# Fitting a nanobody to the helices and loop of a DUF2274 protein

The surface covered by this nanobody consisted of two helical stretches and the glycine-rich loop between them, a mix of oily side chains, acidic groups and exposed backbone. It belonged to a DUF2274 domain-containing protein from Alphaproteobacteria, and the sequence used may be just one domain of it.

Target sequence: MNRLKITGIEDDTPVKVTSEVPAAVHRDLIDYGKAMGEGGGKVVEPAKLLPEMARLFMASDRGFVRGRKSRRP

Starting nanobody: QVQLVESGGGVVQPGRSLRLSCAASGSIFSLIRMGWYRQAPGKQRELVASIEILGSDTNYADSVKGRFTISRDNSKNTMYLQMNSLKPEDTAVYYCYAKEFQSSRVPGRGYTDYWGQGTQVTVSS

Predicted structure:
Amino acid sequence: MNRLKITGIEDDTPVKVTSEVPAAVHRDLIDYGKAMGEGGGKVVEPAKLLPEMARLFMASDRGFVRGRKSRRP
Amino acid sequence: QVQLVESGGGVVQPGRSLRLSCAASGSIFSLIRMGWYRQAPGKQRELVASIEILGSDTNYADSVKGRFTISRDNSKNTMYLQMNSLKPEDTAVYYCYAKEFQSSRVPGRGYTDYWGQGTQVTVSS
């Protein structure tokens, strides 16, 4: 069923995604979060790191970023 | 190894603005934090502003709050410092700084600090 096309409203409500990571990846996530706490920062838990890592990847990937920019003349 | 290259320094009159840039070599994914430090003649190097790579939380020295803004371009490995309402006391060499994550499988503190060569900012009549 198609929704009505209503412009000017963007839905940025958080969406839950559930997945597993390898144990070695989890250890590195813990270590990254601890390193954030060095030198005056705060320690950050893995669950908060994962969404930001995904955001950073999409914002920094040359192919992904170029695809968005080339659609805007 | 991470290399940091600053640009945008110069001589300006009080009240004017400058924008510093710092380009970092290598992958942004290995970085934890980037920032700007400054050192005036005869003084210790002090933090000006920093930004966490994940989450984009920022930190500012009290002396620059409201006048300076740190930011980064997520599509590039580049950080910026917008310096508005410059004062003679802002005169210093400004250094780009980066903290790189080191895996726990590498001996050390879990990170490495890198410094740029510095760029001179002079605010004078």
């Amino acid at each position: 069923m198609n929704r009505l096309k209503i412009t000017g409203i963007e839905d940025d409500t958080p969406v839950k995604v559930t997945s597993e990571v390898p144990a070695a990846v989890h250890r590195d996530l813990i270590d990254y979060g601890k390193a954030m706490g060095e030198g005056g920062g705060k320690v950050v838990e893995p669950a908060k790191l994962l969404p930001e890592m995904a955001r950073l990847f999409m914002a920094s990937d040359r192919g992904f970023v170029r695809g968005r920019k080339s659609r805007r003349p | 190894q991470v290399q940091l290259v600053e640009s945008g320094g110069g001589v300006v009159q009080p009240g004017r603005s400058l924008r510093l840039s710092c380009a970092a070599s290598g992958s942004i994914f290995s970085l934890i934090r980037m920032g700007w430090y400054r050192q005036a003649p005869g003084k210790q190097r002090e933090l000006v502003a920093s930004i966490e790579i994940l989450g984009s939380d920022t930190n500012y020295a009290d002396s620059v709050k409201g006048r300076f803004t740190i930011s980064r371009d997520n599509s590039k490995n580049t950080m910026y410092l917008q310096m508005n309402s410059l004062k003679p006391e802002d005169t210093a060499v400004y250094y780009c700084y980066a903290k790189e994550f080191q895996s726990s499988r590498v001996p050390g503190r879990g990170y490495t600090d890198y410094w740029g060569q510095g760029t001179q900012v002079t605010v004078s009549s």

All structures and binding effects here were predicted by computer, and none was measured in a lab. Residues are numbered sequentially along each chain, with no antibody numbering scheme. At each step a script edited the working design, meaning the best so far, within its binding loops, CDR1, CDR2 and CDR3.

## CDR3 and the acidic side chains

Step 1 was S104G, which removed a CDR3 hydroxyl that hydrogen-bonded to the target's D31. The variant ranked worse than the starting design. It had no reliable bound position, so new contacts could not be read. Losing the bond may have mattered in this setting, as may the flexibility that glycine adds.

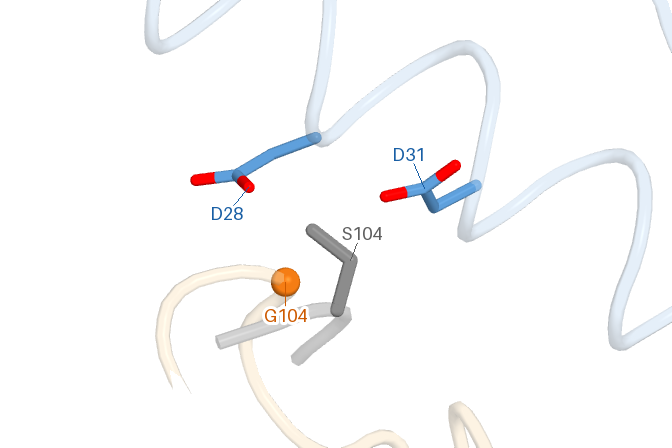
S104G near the target's D28 and D31, with the old side chain in gray, the new in orange and target residues in blue. Here and below, any dashes link polar atoms that lie close in one sampled model; a bond that most other predictions lack is treated as absent in the text.

Step 2, P107A, replaced a CDR3 proline that had no lasting contact with the target. The edit was predicted to diminish binding sharply, and the nanobody's placement became uncertain. Contacts did not explain this, though proline restricts the backbone and may have helped shape the loop.

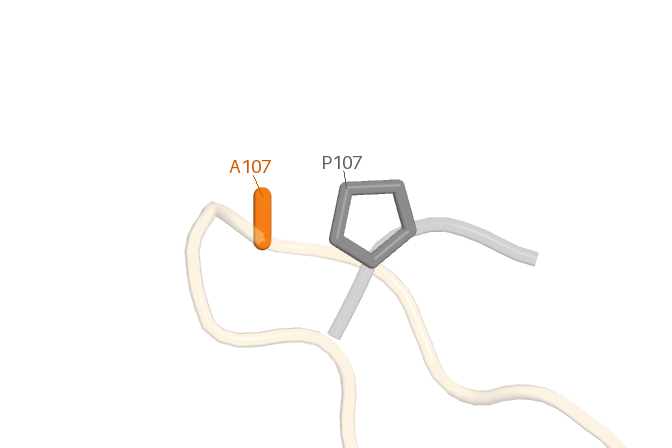
P107A, with the variant laid onto the earlier design's pose and no target residue close enough to draw.

Step 3 combined N59Y/S104G/Y111M. The binder's N59 had no regular partner, its S104 bonded to target D31, and its Y111 rested against target E38. This design ranked far worse, with no dependable model of the complex. S104G had already been costly alone, but the share of each edit was unknown.

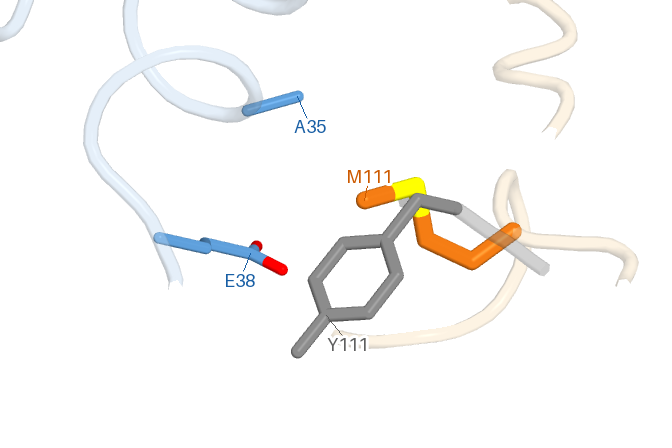
Y111M beside the target's A35 and E38.

## CDR1, CDR2 and the hydrophobic face

In step 4, F29Y/L54V/G55F, the edits fell in CDR1 and CDR2. The binder's F29 lay against target L56 and F57, its L54 against target Y32, E52, M53 and L56, and its G55 just grazed target E52. Predicted binding fell steeply, and no clear pose emerged. A polar hydroxyl in an oily patch, a shorter side chain, or a ring in place of glycine could each have spoiled the fit.

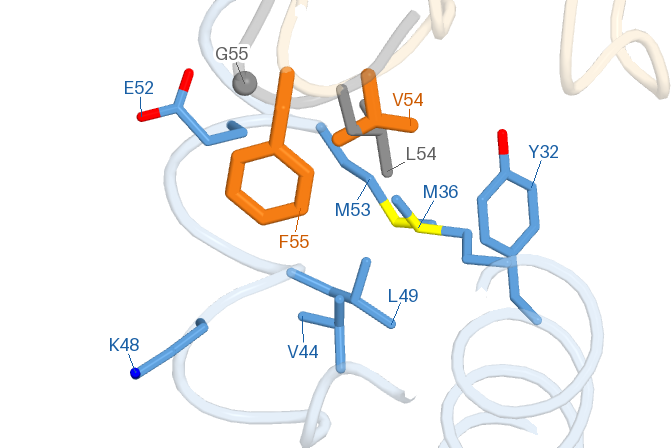
L54V/G55F among target residues including Y32, M36, L49, E52 and M53.

Step 5 tried F29L/K99Y/F101H. Besides the contact of binder F29 with target L56 and F57, it involved CDR3's K99, bonded to the backbone of target E38, and F101, seated on target D31 and Y32. The variant ranked far worse and could not be placed with confidence. Trading phenylalanines for a smaller and a more polar residue plausibly weakened the packing, although no edit was isolated.

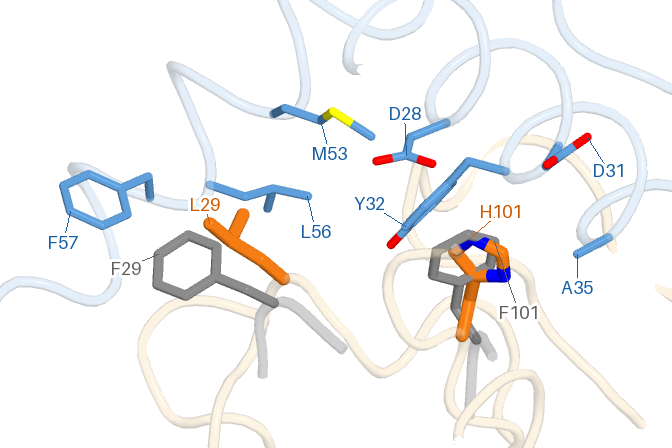
F29L/F101H with target residues including D31, Y32, L56 and F57.

Step 6 made F29W/L31I/Y111D. Here binder F29 met target L56 and F57, binder L31 bonded through its backbone to target Y32, and binder Y111 leaned on target E38. Together the edits were predicted to diminish binding greatly, leaving the pose unresolved. Tryptophan may have been too bulky, and aspartate near that glutamate risked charge repulsion.

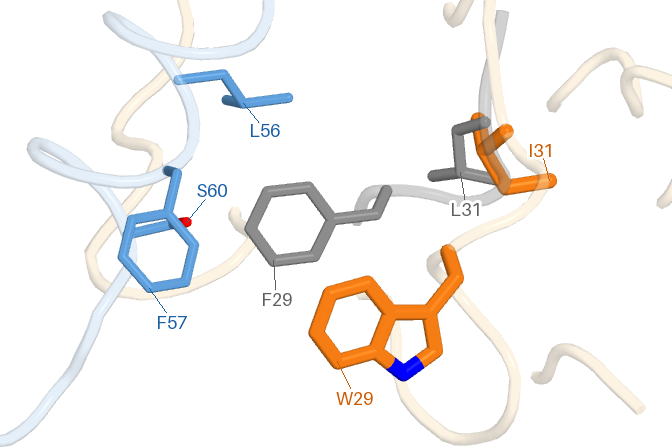
F29W/L31I laid onto the earlier design's pose, near the target's L56, F57 and S60.

Step 7 was F29I alone, changing the ring that lay on target L56 and F57. It ranked far worse, and the starting sequence remained the working design. There was no trustworthy pose to inspect, but since isoleucine is also hydrophobic, the result suggested that phenylalanine's flat shape and reach mattered.

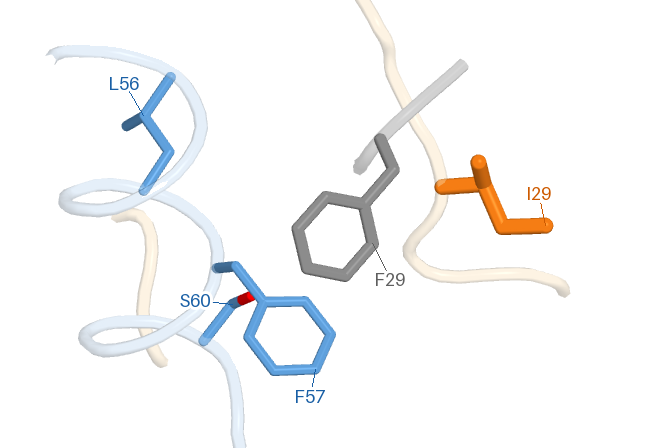
F29I beside the target's L56, F57 and S60.

## Where the helix meets the glycine-rich loop

Step 8 introduced I32P/E52D/Y111M, an edit in each CDR. The binder's I32 sat against target Y32, A35 and M36, its E52 against target M36, and its Y111 against target E38. The combination ranked better and became the working design.

The binder's P32 and D52 kept their predecessors' partners, while its M111 only brushed target A35 and E38. The whole pose also shifted. Binder F29 gained a backbone hydrogen bond to target Y32 and contact with target M53, and binder I53 reached target M36. In exchange, target Y32 lost its bond to binder L31 and its contact with binder L54, and target D31 lost its bond to binder S104. A stiffer CDR1 and a shorter CDR2 side chain may have seated the nanobody more snugly, but no single edit could be credited.

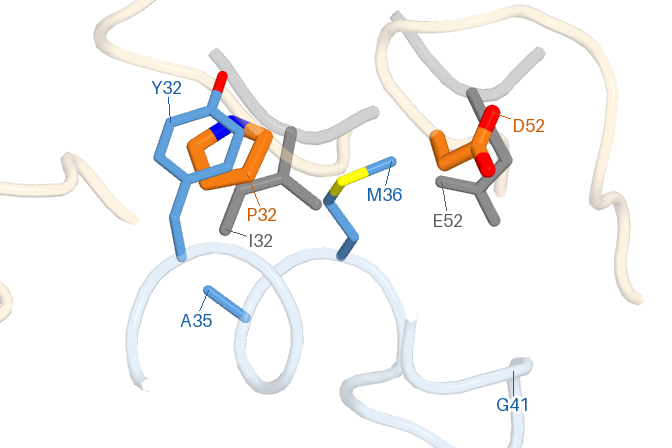
I32P/E52D with the target's Y32, A35, M36 and G41.

Step 9, Y97W, enlarged a residue at the base of CDR3 that had no consistent target contact. The edit was predicted to boost binding and was carried forward. The new tryptophan lay against target E38 and G39. Binder R33 also settled onto target E38, framework residue L47 met target G39, and binder S50 bonded to that glycine's backbone, while binder R105 left target A24. The larger ring probably filled a gap beside the loop, where glycine leaves the backbone open to close approach.

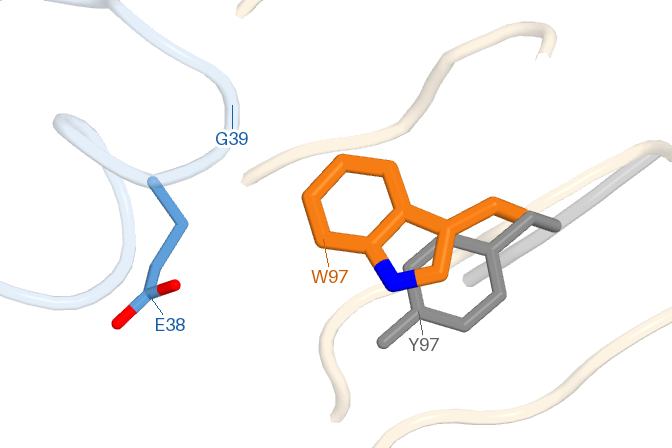
Y97W beside the target's E38 and G39.

Step 10 repeated P107A on the new working design, where the proline still lacked a steady partner. This time the ranking was essentially unchanged, and the edit was not kept. Alanine made no lasting contact either. Contacts did not explain the contrast with step 2; perhaps the remodelled interface depended less on a rigid CDR3.

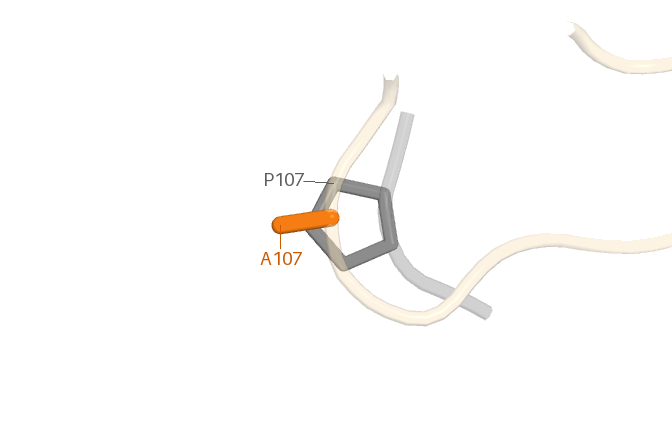
P107A, with no target residue near enough to be shown.

Step 11, W97Y/P107S/M111Y, restored two original tyrosines and changed the same free proline. The binder's W97 had been lying on target E38 and G39, and its M111 on target A35. The result ranked far worse. None of the new residues held a steady contact, and the links from binder R33, L47 and S50 gained in step 9 disappeared. That reversal pointed to the loss of tryptophan as a likely cause, though the other edits may have contributed.

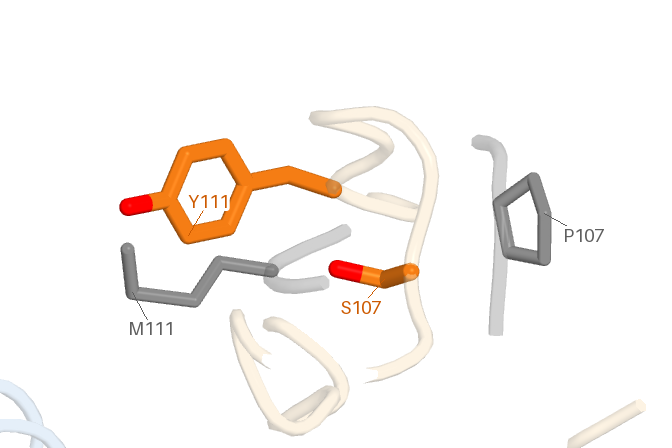
M111Y/P107S, with the old binder laid onto the new pose and no target residue close enough to draw.

## Around the target's Y32 and M36

Step 12 was F29G/S50K/D52E. Binder F29 now touched target M53, L56 and F57 and bonded through its backbone to target Y32. Binder S50 touched and bonded to target G39, and binder D52 rested on target M36. The edits were predicted to diminish binding heavily, and no convincing complex formed in the model. Removing the ring or crowding the target loop with a long lysine could each account for that.

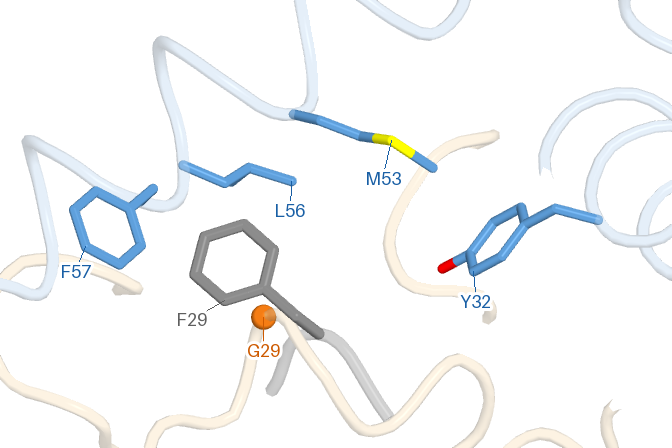
F29G with the target's Y32, M53, L56 and F57.

Step 13, I28R/F29H/D52L, changed the same phenylalanine, along with binder I28, which touched target L56, and binder D52, next to target M36. It ranked far worse, with its position on the target undetermined. Charged arginine and polar histidine were probably poor partners for the oily patch, while leucine's effect could not be separated.

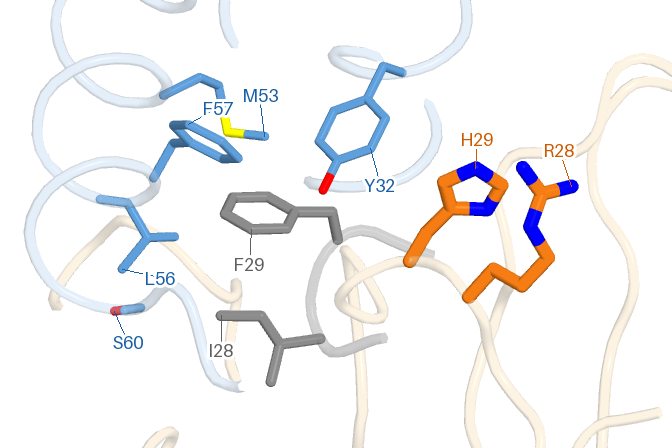
I28R/F29H laid onto the earlier design's pose, near the target's Y32, M53, L56, F57 and S60.

Step 14 tested P32R/D52E/F101L. The binder's P32 nestled against target Y32, A35 and M36, its D52 against target M36, and its F101 against target D28, D31 and Y32. A large drop in predicted binding followed, again without a reliable pose. Arginine may not have fitted the space that proline or isoleucine had filled, and leucine offered the helix less surface than a ring.

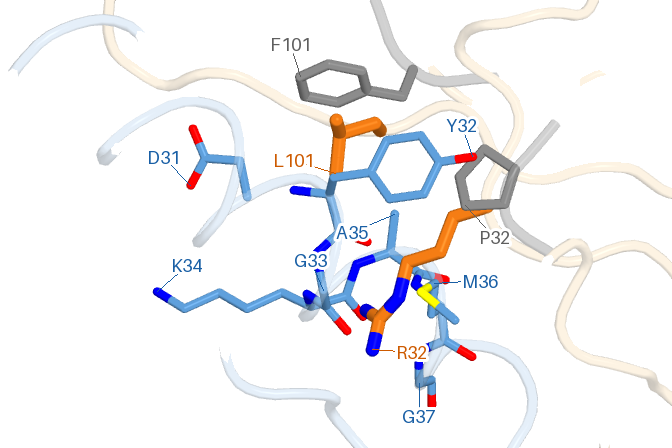
P32R/F101L laid onto the earlier design's pose, with target residues including D31, Y32, A35 and M36.

## The edges of the interface

Step 15 brought N59Y/E100Y/S104G. By now the binder's N59 bonded to the backbone of target G39 and touched target G40, and its S104 hydrogen-bonded to target D28. Its E100 had no regular partner. This variant ranked better, and all three edits entered the working design.

Binder Y59 lay on target G40 without the old hydrogen bond, and binder Y100 and G104 had no steady contacts. Binder S50 stopped packing against target G39 but kept its bond there. These contacts did not explain the gain. Tyrosine may have suited the flat glycine backbone, or CDR3 may have adopted a more favorable shape. S104G, costly in step 1, was at least tolerated in this company.

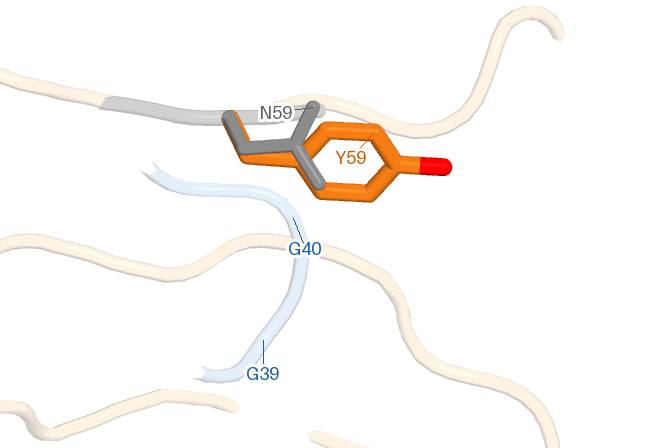
N59Y beside the target's G39 and G40.

## The patch around the target's L56

Step 16, F29S, put a small polar residue where the binder's ring touched target M53, L56 and F57 and its backbone bonded to target Y32. The edit was predicted to diminish binding. Serine kept the backbone bond but none of the packing, and binder I28 lost hold of target L56. The ring therefore seemed both to cover the patch and to support its neighbor.

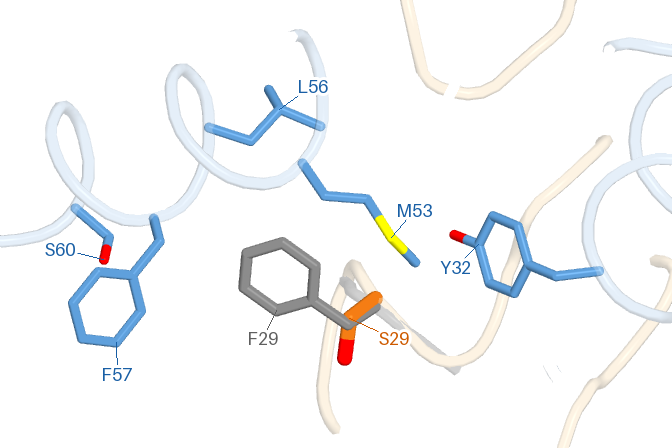
F29S with the target's Y32, M53, L56, F57 and S60.

Step 17 combined F29I/I53L/S103N. Binder F29 had those same partners, binder I53 bridged target M36 and L56, and binder S103 bonded to target D28. The design ranked far worse. Its I29 and N103 made no lasting contact, and its L53 touched target Y32 and L56. Binder F101 gained target A35 but lost target D28, while binder I28 and K99 parted from target L56 and A35, respectively. The grip on both helices appeared to loosen, and isoleucine again seemed a poor substitute for the ring.

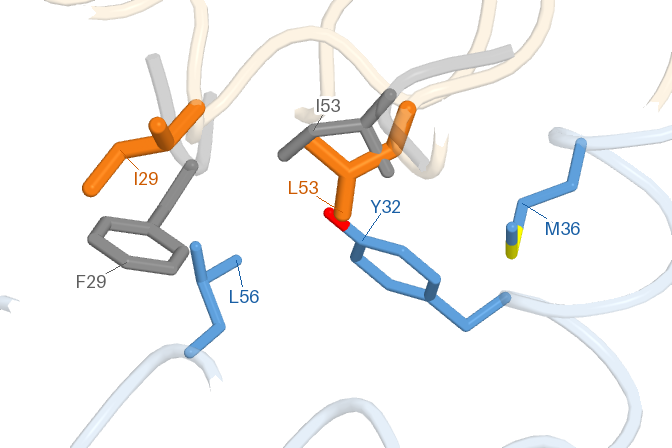
F29I/I53L, with the old binder laid onto the new pose, near the target's Y32, M36 and L56.

## The whole interface

The best design overall came from step 15. It carried I32P/E52D/N59Y/Y97W/E100Y/S104G/Y111M and ranked far better than the start, with a confidently predicted interface.

Final nanobody: QVQLVESGGGVVQPGRSLRLSCAASGSIFSLPRMGWYRQAPGKQRELVASIDILGSDTYYADSVKGRFTISRDNSKNTMYLQMNSLKPEDTAVYYCWAKYFQSGRVPGRGMTDYWGQGTQVTVSS

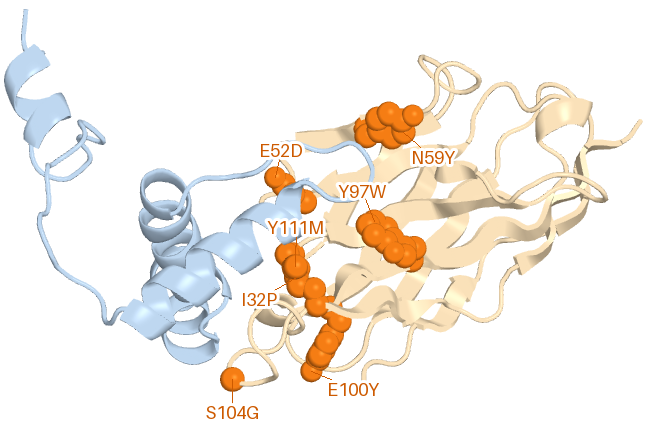
The final complex, with the target in pale blue, the binder in pale orange and side chains that differ from the start as orange spheres.

On the helices, the predictions favored well-fitted hydrophobic side chains. The clearest case was phenylalanine at binder position 29, covering target M53, L56 and F57: every variant that replaced it ranked lower, including those with no other edit. Binder I28, I53 and L54 extended the oily surface. Compact P32 and D52 on the binder sat against target M36, and its M111 against target A35, although these were favored only as a group. Binder F101 supplied a ring over target D28, D31 and Y32, and binder S103 a small hydrogen-bonding partner for target D28.

At the target loop, the predictions favored broad rings and polar groups able to reach the backbone. Tryptophan at binder position 97, against target E38 and G39, was the only gain traced to a single edit, while binder Y59, over target G40, arrived with others. The binder's R33, S50 and D57 bonded to the backbone in and beside this loop, and its K99 formed a salt bridge with target E38.

The predictions argued against giving up the binder's F29 or W97. More tentatively, because the edits came in groups, they disfavored long positive side chains at binder positions 28, 32 and 50, an acid at 111, and smaller replacements for the ring at 101. Binder positions 104 and 107 gave different results in different settings, so edits there deserved another test once the rest of the interface had moved.